A binder to this site on the AlpA family phage regulatory protein from Mesorhizobium faces two kinds of chemistry at once. A helix exposes leucine, methionine and tryptophan side chains, and arginines border this greasy patch. Covering it means shutting out water while still accommodating the positive charges nearby.

Target sequence: MVYDAGQAHIPSNSPRAHFLPASLVAERYSISLMTLWRWLRSDLGFPKPLYIGRNRYWLESDLATWEETRRAGSGLVQKGCHQ

Starting nanobody (VHH): QVQLQESGGGLVQAGGSLRLSCAASGNISIDFIRGWYRQAPGKEREFVAGISRGRIEYADSVKGRFTISRDNAKNTVYLQMNSLKPEDTAVYYCAAANANFRDEYWGQGTQVTVSS

Modelled complex:
């Protein structure tokens, strides 16, 4: 991690972990920040954020894993290059 | 530093009403999400109602019966609870979180008991 207090550095378009702040997570799902707040305290199994310094971020990979779990639970068709 | 103080809990008969208040001490901007959660014995804490700039949300179980409101001059959030049911019996917690979720505050909770 390259984070300093008061300065967050999140690698973009990197093969390394991609961290998303709450605003970008809400945008990813087309939801409000309040809905995201509700999701964190619901039984949806939504990924919990990581604390980096005084800020909260989500690993993009955790979000992708959760999305796949939701797709499988809803009966979504698997693509040919997956299970 | 922010502290949240709930008031207005108590015992009420089914069909009755209560109004909960959550006063904040300290500086809370209008951009904070404010809300109420509740926890019944043996159950997990669940969302009840939330208010932020331009948005109000309710749990399905309380929609139409509960109303959340905010008085910015008093730095206070209210939960008007009408048509109360025994199932509404719980400890009610108020909460506040800023937009980036860096700061999150919780009250100590207030008991609401609805008797039949």
């Amino acid at each position: 991690m390259v984070y300093d207090a008061g300065q967050a550095h999140i690698p973009s378009n990197s093969p390394r972990a991609h961290f998303l702040p709450a605003s970008l997570v809400a945008e990813r799902y087309s939801i409000s920040l309040m809905t995201l707040w509700r999701w964190l305290r619901s039984d949806l199994g939504f990924p919990k954020p990581l604390y980096i310094g005084r800020n909260r971020y989500w690993l993009e990979s955790d979000l992708a894993t959760w999305e796949e779990t939701r797709r499988a639970g809803s009966g979504l068709v698997q693509k040919g290059c997956h299970q | 530093q922010v502290q949240l103080q709930e008031s207005g809990g108590g015992l009420v008969q089914a069909g009755g009403s209560l109004r909960l208040s959550c006063a904040a001490s300290g500086n809370i901007s209008i951009d904070f999400i404010r809300g109420w959660y509740r926890q019944a014995p043996g159950k997990e804490r669940e969302f009840v109602a939330g208010i932020s700039r331009g948005r109000i949300e309710y749990a399905d179980s309380v929609k139409g019966r509960f109303t959340i409101s905010r008085d910015n001059a008093k730095n206070t959030v209210y939960l008007q609870m009408n048509s109360l049911k025994p199932e509404d019996t719980a400890v009610y917690y108020c909460a506040a979180a800023n937009a980036n979720f860096r700061d999150e505050y919780w009250g100590q909770g207030t008991q609401v008991t609805v008797s039949s």

Nothing here is measured, as both the structures and the effects on binding come from a structure prediction model. Numbering is sequential along each chain and follows no antibody scheme. Target residues are always marked as such, and all others belong to the nanobody. Each round modifies the best design so far, the incumbent, and is compared with it.

## Round 1: S52D and A99M

With S52D in CDR2 and A99M in CDR3, the nanobody is predicted to bind far better. A99 only grazes the target, whereas M99 lies against target L33, L36 and W37. Position 52 stays in marginal contact. CDR3 also rearranges: F101 trades target A22, L36 and W37 for target R54, while N100 and R102 form backbone hydrogen bonds with target R56 and R54, respectively. Methionine filling the hydrophobic patch is a plausible cause, though neither substitution is tested alone. Both carry forward.

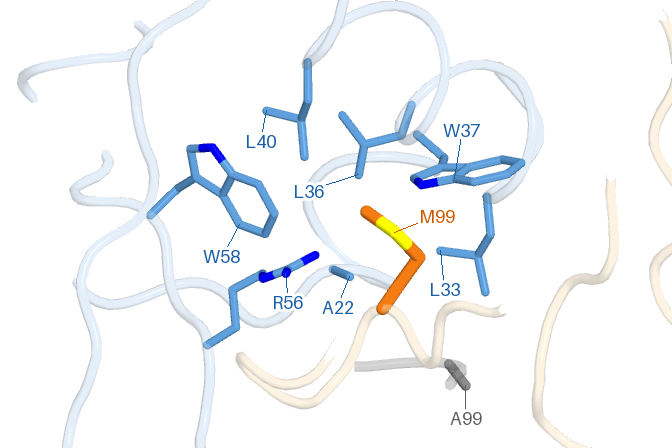
A99M near target L33, L36 and W37, with the old binder overlaid on the new pose (old side chain gray, new orange, target residues blue). In every panel, a dashed line is a polar contact in that particular model; the text goes by what most predictions agree on, which may be fewer bonds.

## Round 2: R102G

R102G in CDR3 is predicted to bind better and joins the incumbent. The arginine rests on target Y51 and shares a backbone hydrogen bond with target R54, while glycine merely brushes target Y51 and R56. A backbone hydrogen bond to target R56 passes from F101 to M99. Glycine may let the loop settle while removing a positive charge from an arginine-rich neighborhood.

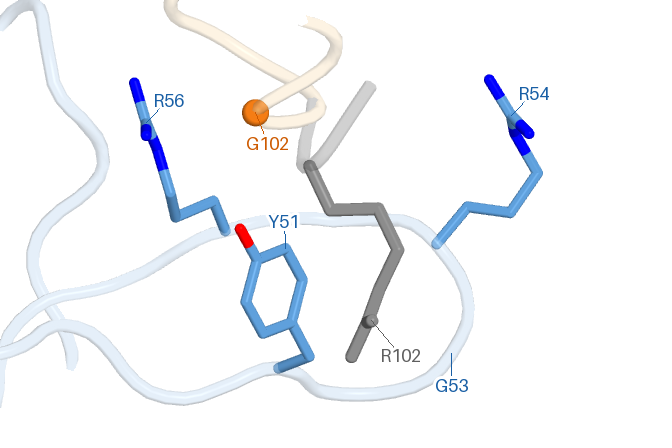
R102G beside target Y51, R54 and R56.

## Round 3: A95H and G102K

Together, the CDR3 substitutions A95H and G102K make predicted binding far worse. K102 recovers the contacts that arginine had. H95 meets target W37 as alanine did, but I33 and Y37 stop packing against that ring, with Y37 hydrogen bonding to it instead. Either crowding at the tryptophan or the loss of glycine could be responsible.

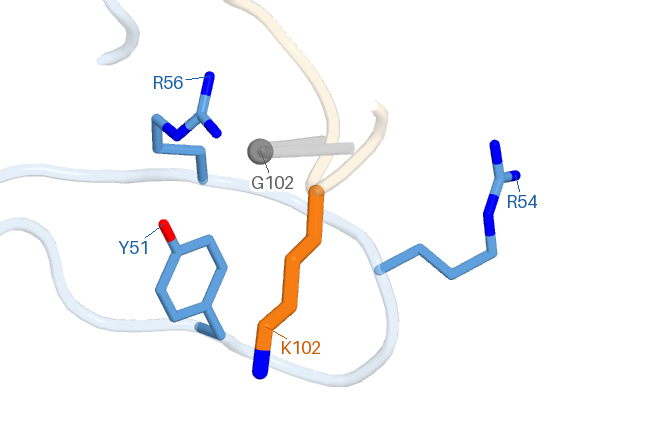
G102K beside target Y51, R54 and R56.

## Round 4: G102S

G102S alone is predicted to bind far worse. Serine settles against target R54, while F101 loses that contact and M99 loses its hydrogen bond to target R56. Since even a small neutral side chain is costly, glycine's advantage probably involves backbone freedom.

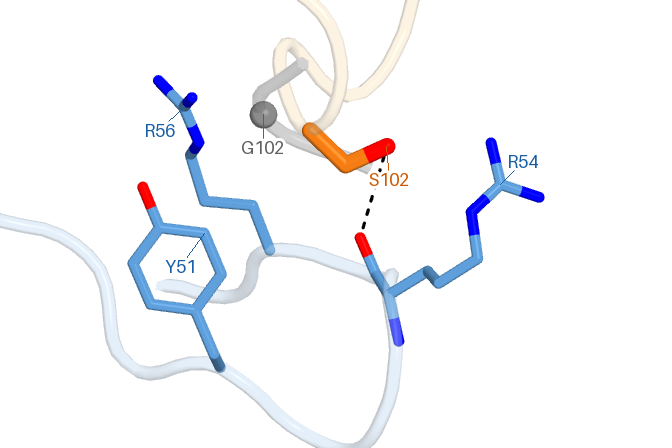
G102S with target Y51, R54 and R56.

## Round 5: I51F

Predicted binding is far worse with I51F in CDR2. The isoleucine only skims target M34, and the variant cannot be placed reliably on the target. The larger ring may disturb CDR2, but there are no contacts to confirm this.

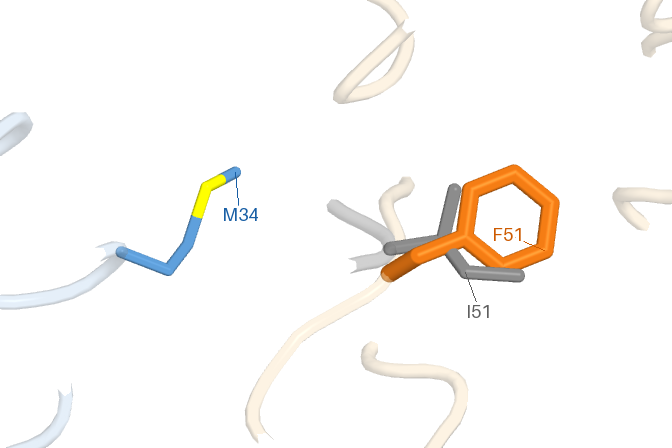
I51F near target M34.

## Round 6: F101A and G102D

The CDR3 pair F101A and G102D is predicted to bind worse. Alanine gives up the ring's packing against target R54 and N55, and takes over M99's backbone hydrogen bond to target R56. D102 contacts target Y51 and bonds to the backbone of target R54. These gains apparently do not repay the loss of the ring, the glycine or both.

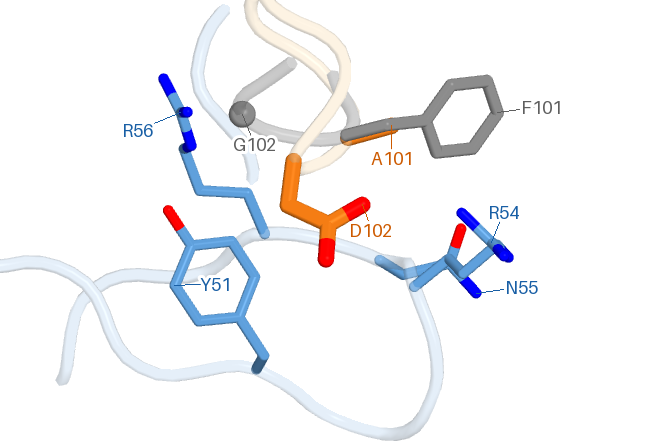
F101A and G102D with target Y51, R54, N55 and R56.

## Round 7: G50M and G102D

Combining G50M in CDR2 with G102D gives far worse predicted binding. M50 reaches target L33 and M34, where glycine made little contact, but the binder shifts. D102 now makes a backbone hydrogen bond to target R41, while Y37 comes off target W37 and R55 off target S32. The added bulk may displace the binder, although the aspartate could contribute.

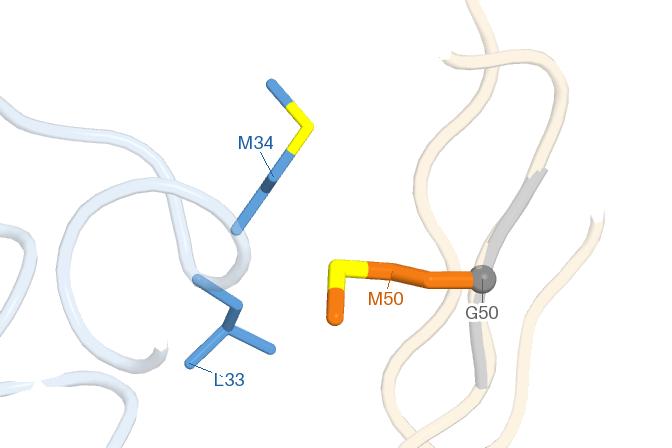
G50M near target L33 and M34, with the old binder overlaid on the new pose.

## Round 8: I33R

I33R in CDR1 is predicted to bind far worse. Isoleucine spans target L33, M34 and W37, and with arginine no dependable complex emerges. Burying a charge on this nonpolar surface is the likely problem.

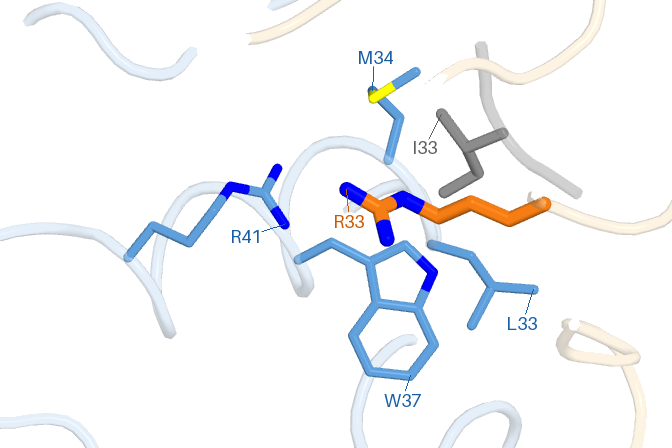
I33R with target L33, M34, W37 and R41.

## Round 9: F101M

F101M in CDR3 leaves predicted binding about the same. Packing against target R54 and N55 gives way to light contacts with those residues and target Y51 and R56, suggesting that an aromatic ring is dispensable here. The incumbent keeps F101.

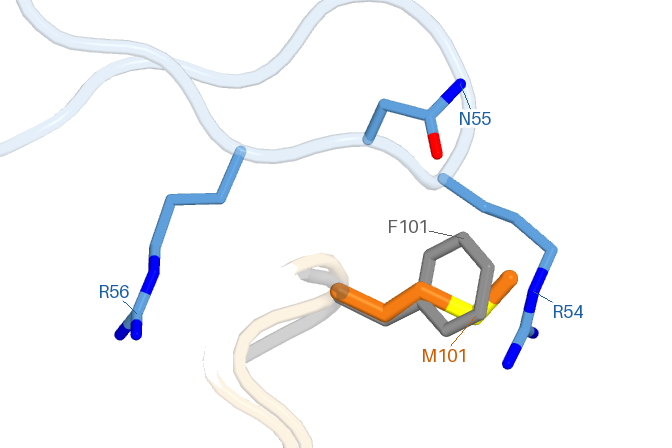
F101M beside target R54, N55 and R56.

## Round 10: M99Q and F101N

With M99Q and F101N in CDR3, the design is predicted to bind far worse. Q99 retains contact with target L33 and the backbone hydrogen bond to target R56, but lets go of target L36 and W37. N101 makes only glancing contacts, and N100 loses its backbone bond to target R56. Polar amides seem poor replacements for this hydrophobic pair, though their separate effects are unknown.

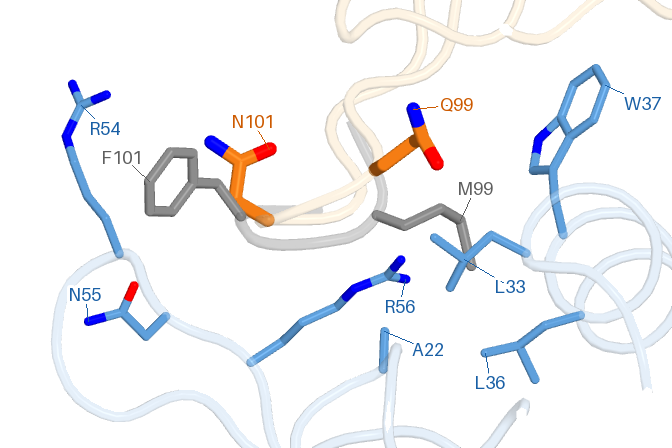
M99Q and F101N among target L33, L36, W37, R54 and R56.

## Round 11: D103N

D103N in CDR3 is predicted to bind about as well as the incumbent, which stays. The salt bridge to target R54 disappears, and asparagine finds no lasting partner. That ion pair evidently adds little, perhaps because water competes for both charges.

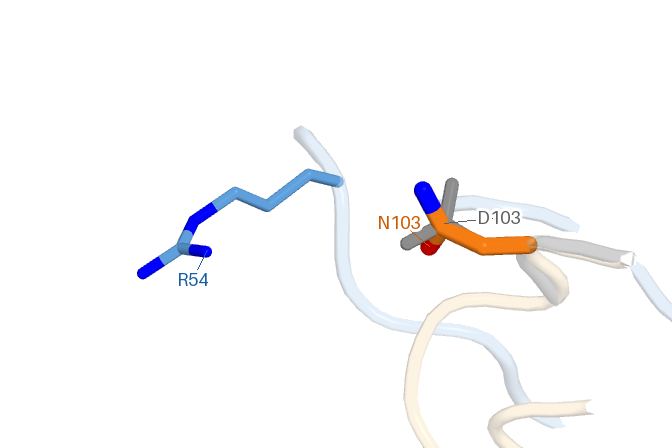
D103N near target R54.

## Round 12: D52I

The CDR2 substitution D52I makes predicted binding far worse. Aspartate sits at the fringe of target L33 and M34, whereas isoleucine engages target F19 and I52 in a shifted pose. E57 loses its salt bridge to target R38, and M99 its bond to target R56. The new hydrophobe may draw the binder toward a competing patch.

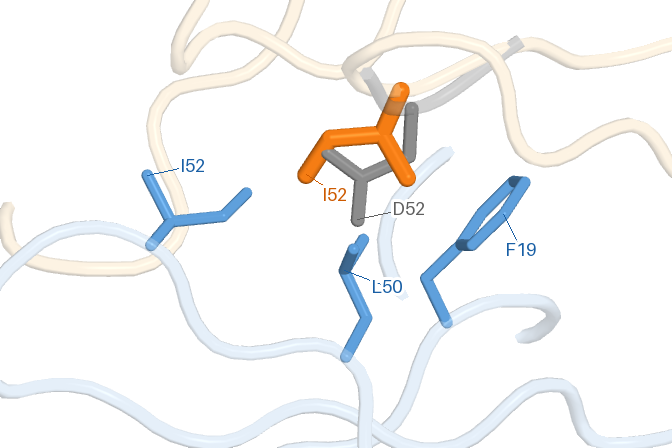
D52I near target F19, L50 and I52, with the old binder overlaid on the new pose.

## Round 13: A97Y and N98D

A variant carrying A97Y and N98D in CDR3 is predicted to bind far worse. Tyrosine keeps alanine's contact with target W37 and adds packing and a hydrogen bond to target R56. Position 98 loses only a faint contact with that arginine. The contacts do not explain the drop.

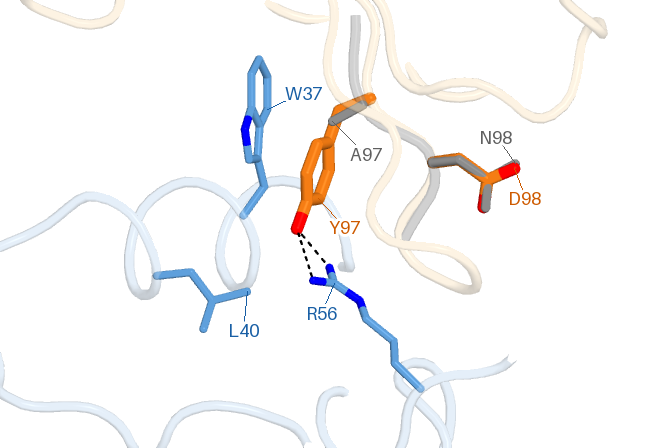
A97Y and N98D with target W37, L40 and R56.

## Round 14: G35H and E104T

Predicted binding is far worse after G35H in CDR1 and E104T in CDR3. E104 hydrogen bonds to target W37 and forms a salt bridge with target R41, while threonine simply leans on the tryptophan. H35 also presses against that ring, and I33 loses contact with it. Lost polar bonds and crowding may both matter.

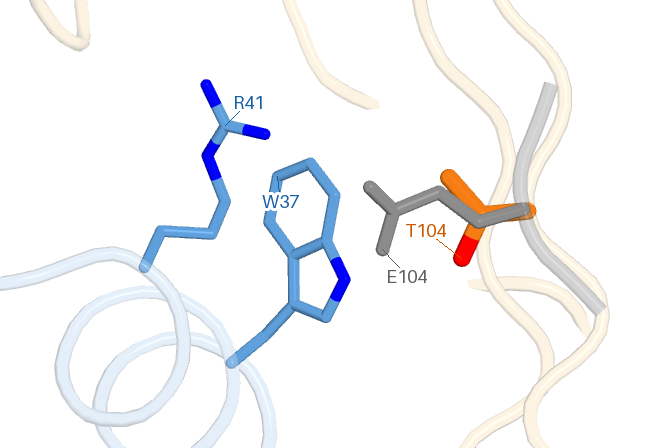
E104T beside target W37 and R41.

## Round 15: A97Q

A97Q in CDR3 is predicted to bind far worse. Both side chains lie against target W37, so the contacts offer no clear cause. Taken with round 13, the result suggests room for only a small residue.

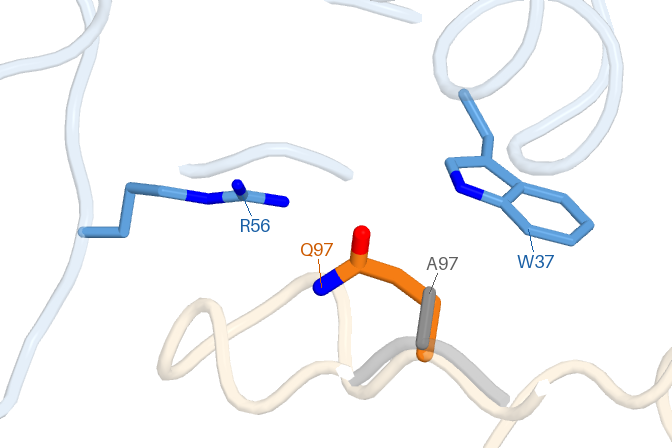
A97Q near target W37 and R56.

## Round 16: G50P and N98A

Pairing G50P in CDR2 with N98A in CDR3 yields far worse predicted binding. G50 and N98 lightly touch target M34 and R56, respectively, and the variant's placement is uncertain. Proline may distort the backbone, but neither substitution is isolated.

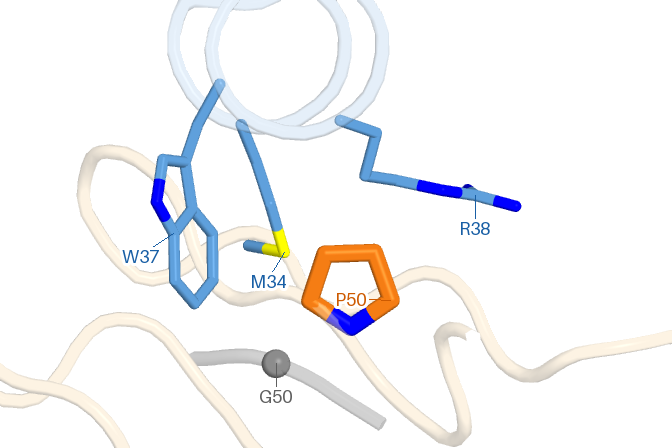
G50P near target M34, W37 and R38, with the variant overlaid on the earlier pose.

## Round 17: E104F

E104F in CDR3 is predicted to bind far worse. Phenylalanine lies against target W37 and R41 but cannot supply glutamate's hydrogen bond or salt bridge. This single substitution suggests that those polar bonds are worth more than packing on the same partners.

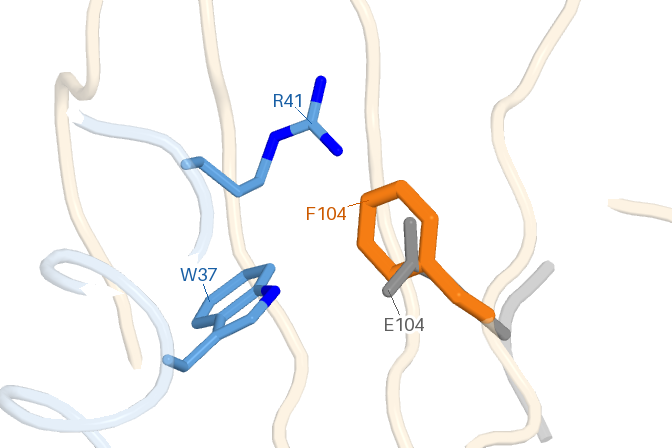
E104F beside target W37 and R41.

## Round 18: I33T and E57R

With I33T in CDR1 and E57R in CDR2, predicted binding is far worse. In the incumbent, I33 covers the hydrophobic patch, while E57 hydrogen bonds to target S32 and T35 and pairs with target R38. The variant has no trustworthy pose. Reduced hydrophobic cover, repulsion from target R38 or both could account for this.

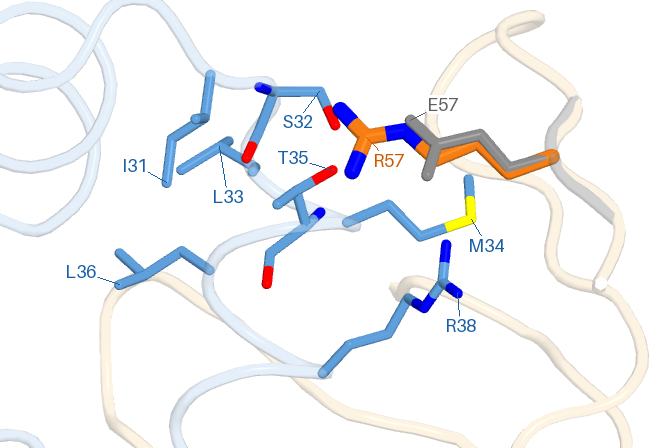
E57R near target S32, M34, T35 and R38, with the variant overlaid on the earlier pose.

## What the predictions favor

The best design carries S52D, A99M and R102G. Its interface is modelled with confidence, and it is predicted to bind far better than the start.

Final sequence: QVQLQESGGGLVQAGGSLRLSCAASGNISIDFIRGWYRQAPGKEREFVAGIDRGRIEYADSVKGRFTISRDNAKNTVYLQMNSLKPEDTAVYYCAAANMNFGDEYWGQGTQVTVSS

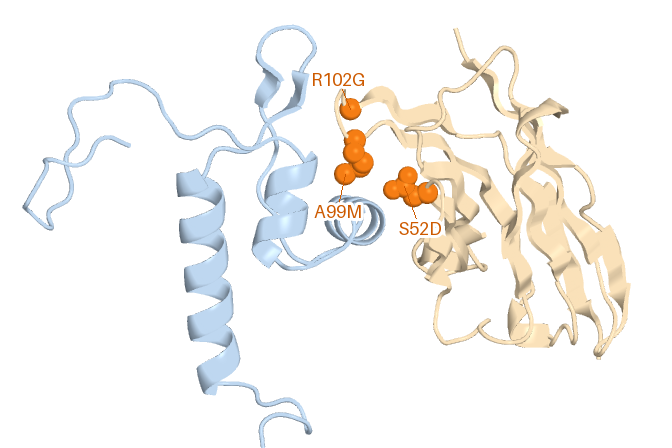
The final complex, with the target pale blue, the binder pale orange and side chains that differ from the start as orange spheres.

The predictions favor hydrophobic side chains at 33 and 99, with isoleucine and methionine together covering target L33, M34, L36 and W37. Around the tryptophan they favor small residues, most clearly A97 and, on evidence from paired substitutions, G35 and A95. Acidic residues appear most useful where they combine hydrogen bonding with a salt bridge, as E104 does at target W37 and R41, and probably E57 at target S32, T35 and R38.

In CDR3, the preferred arrangement has glycine at 102 and backbone hydrogen bonds from 99 and 100 to target R56, while 101 tolerates methionine and 103 asparagine. The predictions argue against charge on the hydrophobic patch, bulky hydrophobes at 50 to 52, and extra contacts gained at the expense of the existing pose.